# Fitting a helical minibinder to a Flavobacterium DUF7683 domain

The surface that the binder covers is a stretch of β-strands bordered by loops, with aromatic and other nonpolar side chains set among charged ones. It belongs to a DUF7683 domain-containing protein from Flavobacterium, and the sequence shown may be just one domain of that protein. The binder has 73 residues and meets it mainly through two helices.

Target sequence: MIVREIAIYQKEGDKYIKSFEIDLSAEKLINILNVDTDKDPNVYMVYAINKAQFLQLQKLIPNLKEINFENVELFYECFQTK

Starting binder: SPEGETEEQEGIRHAIARELYDRFAAIPEAIAENPSPELEQALDDLYDLGYYIADIMADPDNYEEAREILLAN

Folding the sequences together gives this model.
Amino acid sequence: MIVREIAIYQKEGDKYIKSFEIDLSAEKLINILNVDTDKDPNVYMVYAINKAQFLQLQKLIPNLKEINFENVELFYECFQTK
Amino acid sequence: SPEGETEEQEGIRHAIARELYDRFAAIPEAIAENPSPELEQALDDLYDLGYYIADIMADPDNYEEAREILLAN
Repeated sequence: MIVREIAIYQKEGDKYIKSFEIDLSAEKLINILNVDTDKDPNVYMVYAINKAQFLQLQKLIPNLKEINFENVELFYECFQTK
Repeated sequence: SPEGETEEQEGIRHAIARELYDRFAAIPEAIAENPSPELEQALDDLYDLGYYIADIMADPDNYEEAREILLAN
């Protein structure tokens, strides 16, 4: 089973802060993150989230509404679980 | 977090993710500046490596091996 997450890092020094699960389809993620589906059809790779993408995701993910984008680095990550 | 993942293993997983991102940021920039078949192949190889890494990371006990493979390639 694939778990998809937003991971939050400090803007300076790349220190990991926390992550949370997201419940978005691969199709939605492909659109927002501009995934090359020929190379990453399952969205298994890691993607940095820019401001425009953050604003789109923020509409879909309530946990992002309390994030000050200017203070963090945001990444889409995923992992497998049994 | 994956079932049975320790705090140390979680840190390794995030370090792997960050290394992959750094490489995925660098190669497309190089292609945009000076396209070549060699750079396109390097990008394809990186996707293949990333998928191979993801497969062995299905078990957190394999994270250290995955990191070593990533850093060696």

Every structure and every effect on binding here comes from a prediction model, so each is presumably a reasonable guess, but none is a measurement. All edits are to the binder. Each mutant is made from, and compared with, the working design, meaning the best so far.

## 1. F24V, D44E and Y51R

What happens with F24V in helix 1 and D44E and Y51R in helix 2?

Together they are predicted to be harmless, with no clear gain. V24 only grazes target M45, where the phenylalanine rested, while E44 keeps the salt bridge to target K39. Binder Y51 lay against target D40, Y44 and M45 and hydrogen-bonded to D40 and the N42 backbone; arginine bonds to the K39 backbone instead. New contacts elsewhere, including a hydrogen bond from binder D55 to target Q80, may offset the losses. The starting binder remains the working design.

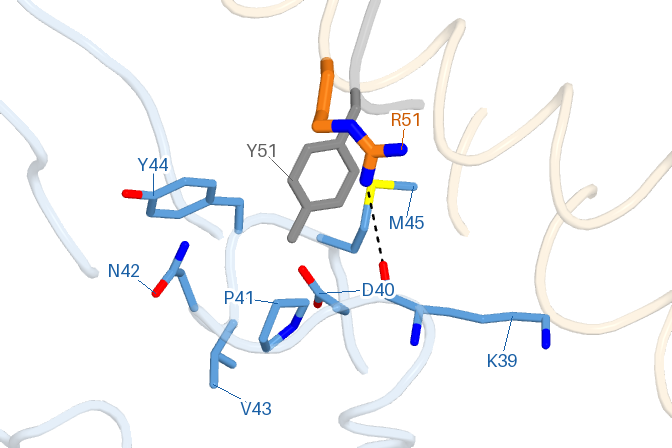
Y51R beside target K39, D40, N42, Y44 and M45, with the old side chain gray, the new one orange and the target's residues blue. Dashes in these pictures mark polar contacts in a single prediction; the text goes by what most predictions agree on, which may be fewer bonds.

## 2. D59Y

What does D59Y do in the loop after helix 2?

Computed binding stays about level. The aspartate has no lasting contact with the target, and tyrosine reaches K82, the target's last residue. Leaning on a flexible terminal lysine is probably worth little. The edit is not kept.

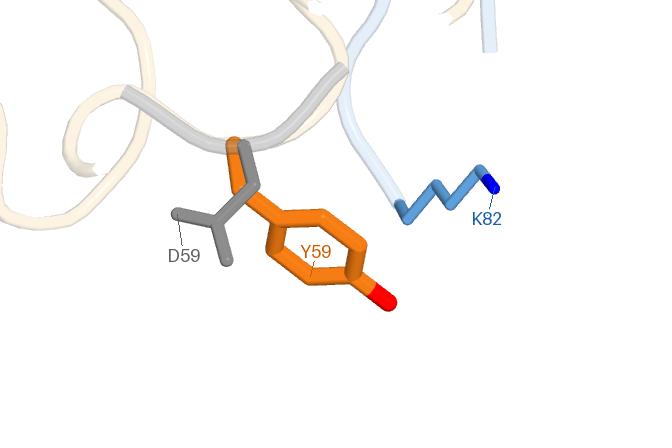
D59Y with target K82.

## 3. D59K

How does the charge reversal D59K fare?

It is equivalent by the score and is set aside. Neither side chain holds on to the target, which suggests that charge matters little here.

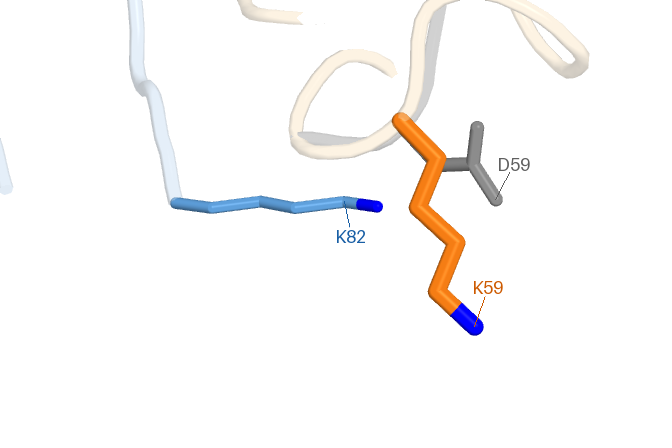
D59K with target K82.

## 4. Y21F

What follows from Y21F, which removes a hydroxyl from helix 1?

The edit is predicted to be harmless. Either ring sits against target V46, A48 and F75, so this nonpolar patch seems to use the ring and have no need of the hydroxyl. With nothing gained, tyrosine stays.

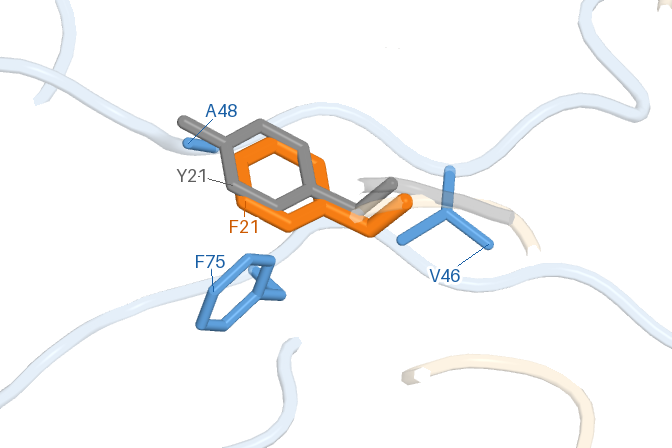
Y21F with target V46, A48 and F75.

## 5. E10R, D44S and D55E

How does a mutant with E10R in helix 1 and D44S and D55E in helix 2 compare?

It underperforms in silico and is dropped. R10 settles against target Y16, which the glutamate only brushed, and position 55 skims target Q80 before and after. Serine at 44, short and uncharged, loses the salt bridge to target K39. That loss is a plausible cause, though the edits are not tested separately.

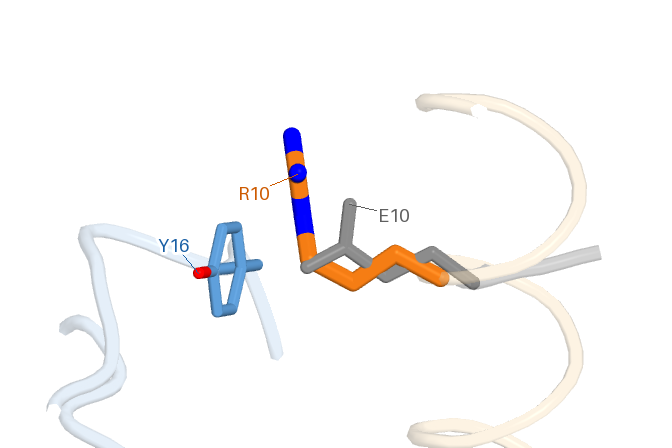
E10R with target Y16.

## 6. R18K, Y51E and M57L

What is the effect of R18K in helix 1 with Y51E and M57L in helix 2?

Computed binding falls sharply, and the mutant is discarded. The model cannot place it reliably, so only the old contacts offer clues. Binder R18 lies against target D14 and F75 and pairs with E73; lysine keeps the charge but lacks the flat guanidinium group. Y51E removes a well-connected ring and could bring a negative charge close to target D40. Binder M57 has no stable contact to lose. The first two edits are therefore the likelier causes.

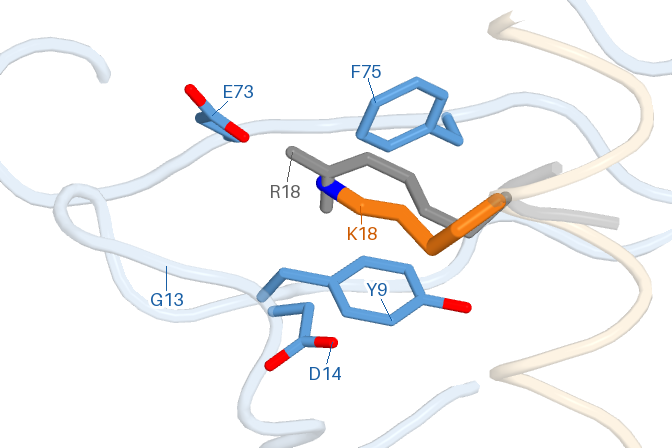
R18K with target Y9, D14, E73 and F75.

## 7. G11L

What does G11L do in helix 1?

It is predicted to improve binding. Glycine makes no lasting contact, leucine lightly touches target Y16, and binder H14 gains a hydrogen bond to that same tyrosine. Leucine also favors a helix much more than glycine does, so a steadier helix may matter as much as the added touch. This mutant becomes the working design.

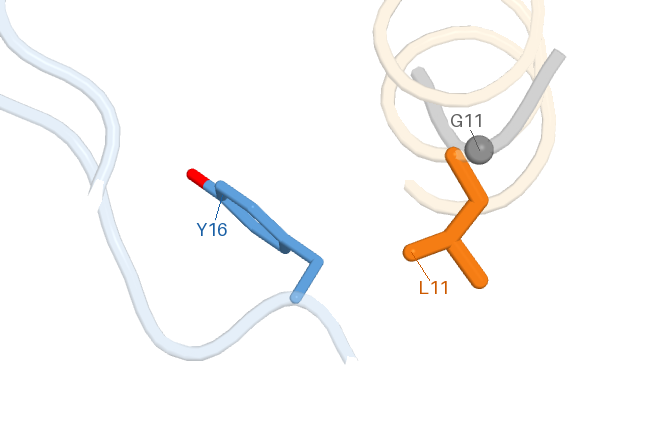
G11L with target Y16.

## 8. E10Y, D44N and A58I

What comes of E10Y in helix 1 together with D44N and A58I in helix 2?

The mutant is far inferior by the score. Binder E10 hydrogen-bonds to target Y16 in the working design; tyrosine keeps that bond, packs on the ring and adds a bond to target S19. I58 extends alanine's contact with target Q80 to K82. But neutral N44 gives up the salt bridge to target K39, binder Y51 loses its packing on target D40 and its bond to the N42 backbone, and the backbone of binder A54 lets go of Q80. Helix 2 appears to be unseated, perhaps by the lost charge or the bulkier isoleucine. None of these edits is kept.

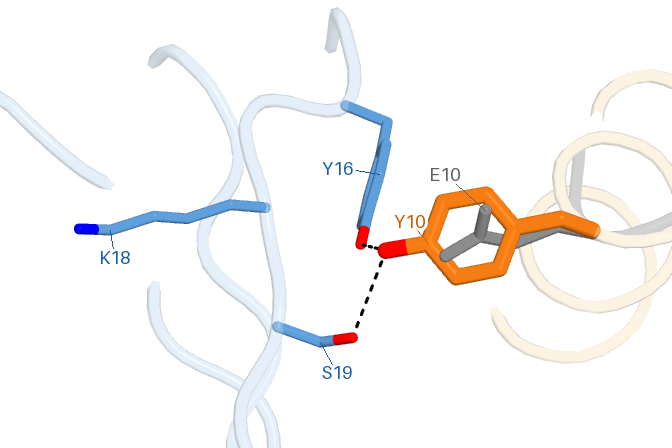
E10Y with target Y16, K18 and S19.

## 9. R13M, Y47Q and A54L

How do R13M in helix 1 and Y47Q and A54L in helix 2 perform?

The combination is predicted to impair binding and is not adopted. M13 still rests on target F79 but cannot form arginine's salt bridge with target E5. Binder Y47 lay across target K39, D40 and M45; glutamine bonds to the K39 backbone but loses D40. Binder Y51 also slips from target D40 and N42, and binder P2 leaves F79. L54 gains packing on target Y44, F79 and Q80, though without alanine's backbone bond to Q80. The losses seem to outweigh the gains, and no single edit can be blamed.

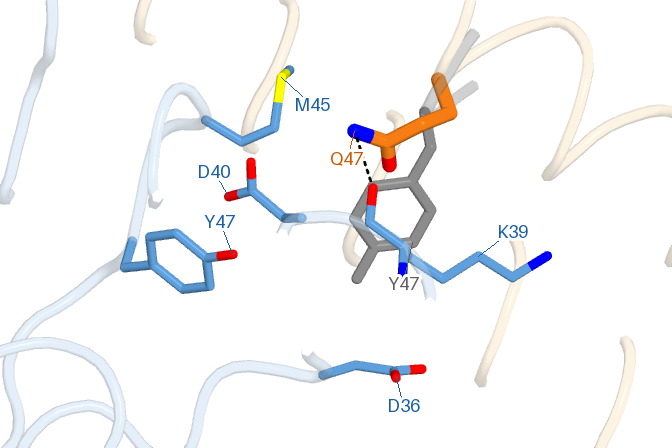
Binder edit Y47Q with the target's D36, K39, D40, M45 and Y47.

## 10. E10K, R18V and M57F

What happens with E10K and R18V in helix 1 and M57F in helix 2?

This mutant underperforms badly in silico, has no trustworthy modelled placement, and is dropped. In the working design, binder R18 packs against target Y9, D14 and F75 and forms salt bridges with D14 and E73. Valine has neither the charge nor the reach for that. Binder E10's bond to target Y16 and M57's faint touch on Q80 look like smaller stakes. As in mutant 6, suspicion falls on losing R18, but both mutants also alter position 57.

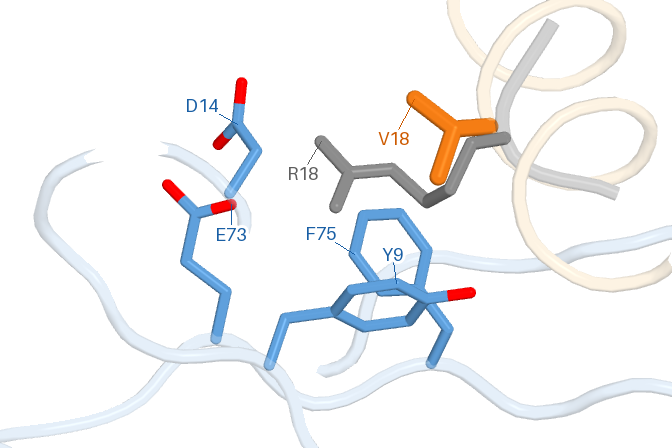
R18V with target Y9, D14, E73 and F75.

## 11. E10Q

What does E10Q, which removes a charge from helix 1, do alone?

Computed binding hardly moves. Glutamine trades the hydrogen bond to target Y16 for packing against it, and binder H14 gains contact with target Y9. The glutamate's charge appears dispensable, but the working design is unchanged.

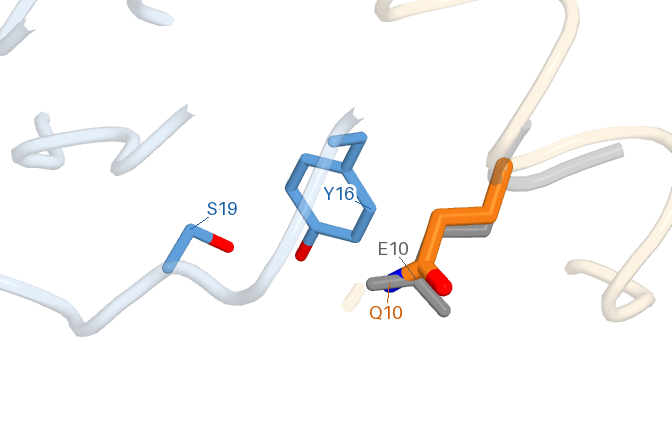
E10Q with target Y16 and S19.

## 12. A17R

How does A17R in helix 1 fare?

It is predicted to be very harmful, and the model finds no convincing complex. Binder A17 sits against target E77, so arginine might seem to offer a salt bridge. Yet where a methyl group already reaches the target, a long side chain probably has no room. Alanine stays.

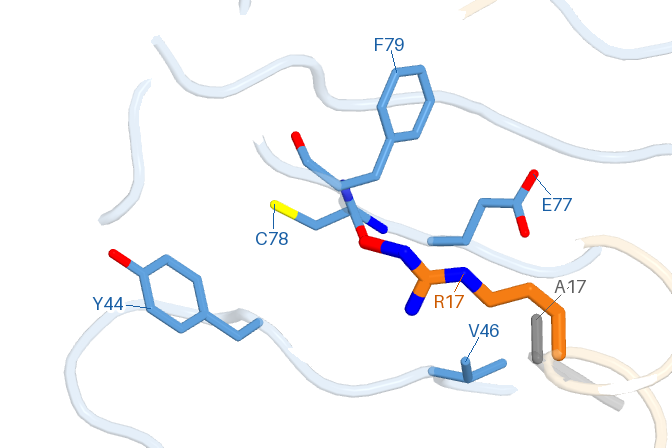
A17R with target Y44, V46, E77, C78 and F79.

## 13. D59E

What is the effect of lengthening the loop residue with D59E?

Predicted binding is much the same. In the current working design, binder D59 touches target K82 and forms a salt bridge with it, and glutamate does both too. The extra reach brings nothing new, and the edit is left out.

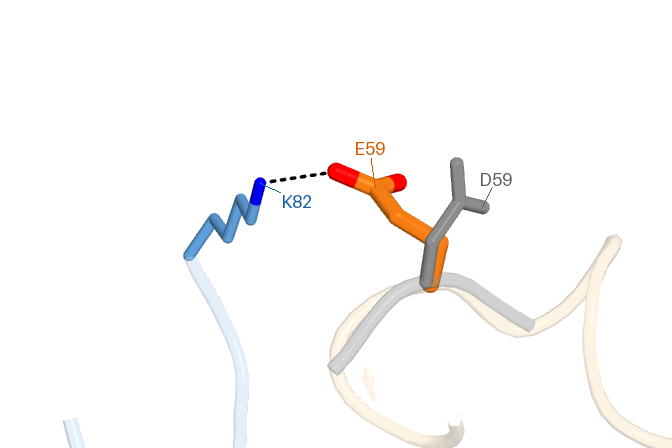
D59E with target K82.

## 14. E10I

How does the nonpolar edit E10I in helix 1 compare?

It performs on a par in silico. Isoleucine replaces the hydrogen bond to target Y16 with packing, and binder L11 also closes against that ring. As with glutamine, the exchange seems about even, so E10 is retained.

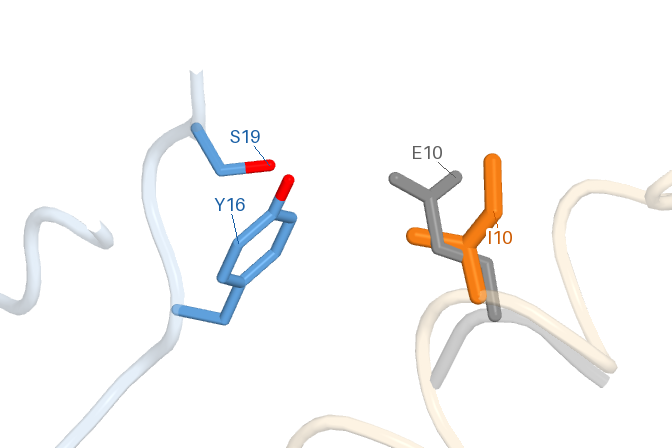
E10I with target Y16 and S19.

## 15. A17H

What follows from A17H in helix 1?

Computed binding drops steeply, and the edit is rejected. Histidine keeps alanine's contact with target E77, hydrogen-bonds to it and reaches target V46, so the contacts alone do not explain the drop. Read alongside A17R, the result suggests that extra bulk here disturbs the close fit of the helix against the strands.

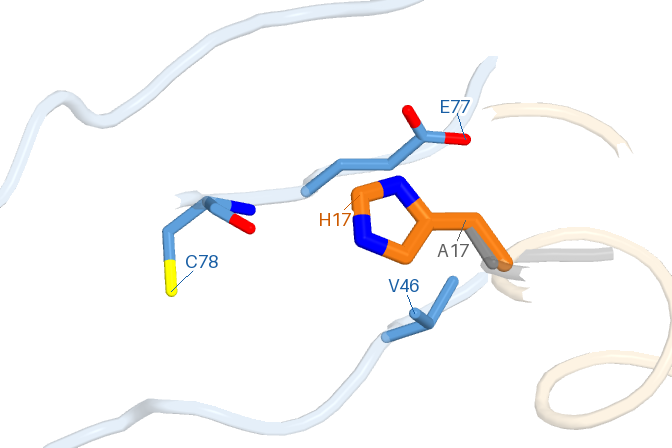
A17H with target V46, E77 and C78.

## 16. E10D, F24L and Y47Q

What comes of E10D and F24L in helix 1 with Y47Q in helix 2?

The set is predicted to impair binding severely and is not kept. D10 loses the hydrogen bond to target Y16. L24 grazes target M45, where F24 has no firm contact in this working design. Q47 only skims target K39 and M45 and loses D40. Binder Y51 again slips from target D40 and N42, and binder A54 loses its backbone bond to target Q80. Both mutants with Y47Q fare poorly, hinting that the ring helps seat helix 2, although neither isolates that edit.

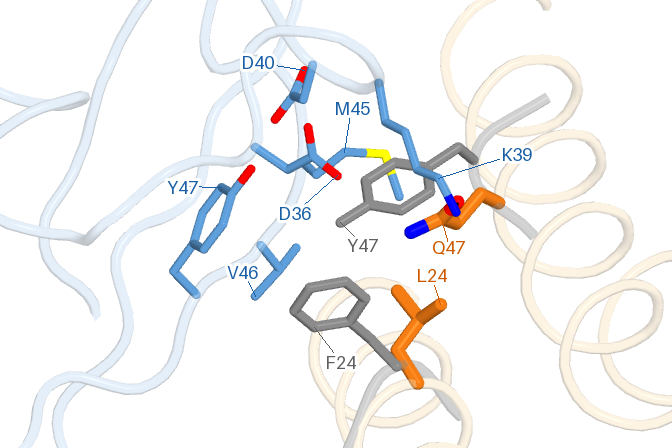
Binder edits Y47Q and F24L with the target's D36, K39, D40, M45, V46 and Y47.

## 17. A54F

What does A54F do in helix 2?

Computed binding goes up. Alanine offers only a backbone hydrogen bond to target Q80. Phenylalanine preserves it and lays its ring against target I2, Y44, C78, F79 and Q80, while binder H14 gains contact with target Y9. The ring likely fills a largely nonpolar space that alanine leaves open. Leucine reached part of this patch in mutant 9, but lost the backbone bond and came with other edits. A54F joins G11L in the working design.

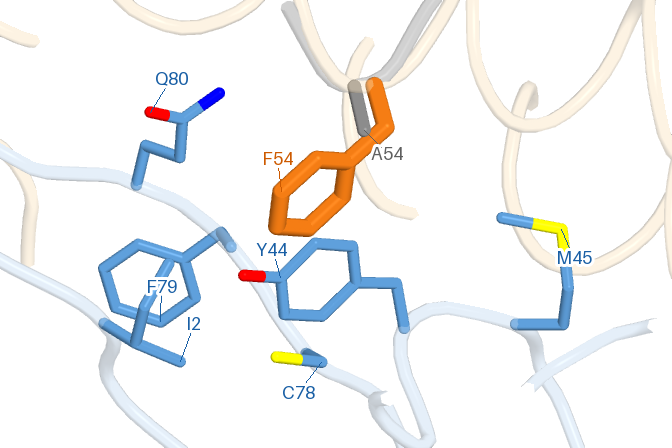
A54F with target I2, Y44, C78, F79 and Q80.

## 18. P28H, P37A and M57A

How does a mutant with P28H in helix 1 and P37A and M57A in helix 2 perform?

It is superior by the score and becomes the working design. None of these positions holds a lasting target contact before or after, so contacts do not explain the gain. Replacing prolines may make the helices more regular, but the credit cannot be divided among the edits.

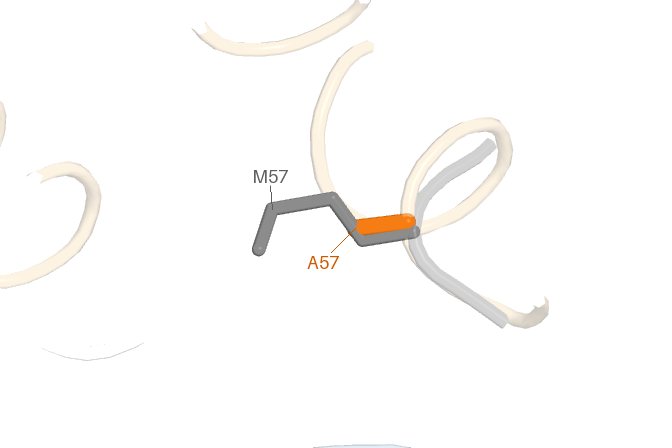
M57A, with no target residue close enough to be drawn.

## What this target wants from a binder

The best design overall is mutant 18, which carries G11L, P28H, P37A, A54F and M57A. It is far superior to the start by the score, and its interface is modelled with confidence.

Final binder: SPEGETEEQELIRHAIARELYDRFAAIHEAIAENPSAELEQALDDLYDLGYYIFDIAADPDNYEEAREILLAN

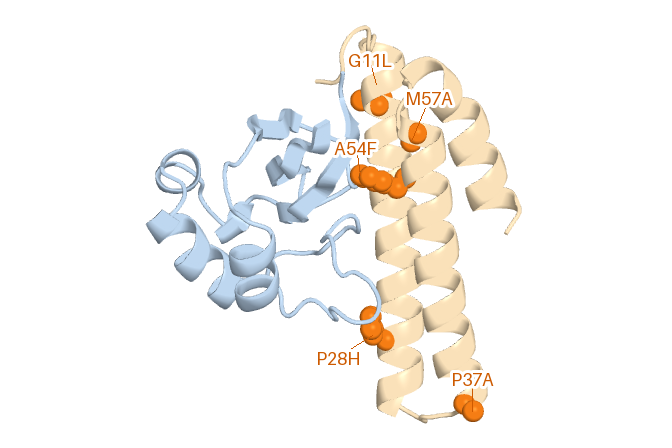
The whole final complex, with the target pale blue, the binder pale orange and the side chains that differ from the start as orange spheres.

On binder helix 1, the predictions favor leucine at 11 beside target Y16, a small alanine at 17 against target V46 and E77, and an aromatic ring at 21 over target V46, A48 and F75. Binder H14, never varied, hydrogen-bonds to target Y9, Y16 and E77. Arginines at 13 and 18 suit target E5 and the D14/E73 pair, though the evidence comes from combined edits.

On helix 2, they favor phenylalanine at 54, against target I2, Y44 and C78 through Q80. Less certainly, they favor an acid at 44 for target K39 and tyrosines at 47 and 51 along the target loop from K39 to M45, although arginine at 51 is tolerated in one combination. Binder positions 10 and 59 accept varied single edits without gain.

The clearest thing the predictions advise against is bulk at binder position 17, even when it adds a hydrogen bond. They also discourage replacing R18 or Y47, removing the charge at 44, or placing an acid at 51, with the caution that each of these is seen only alongside other edits.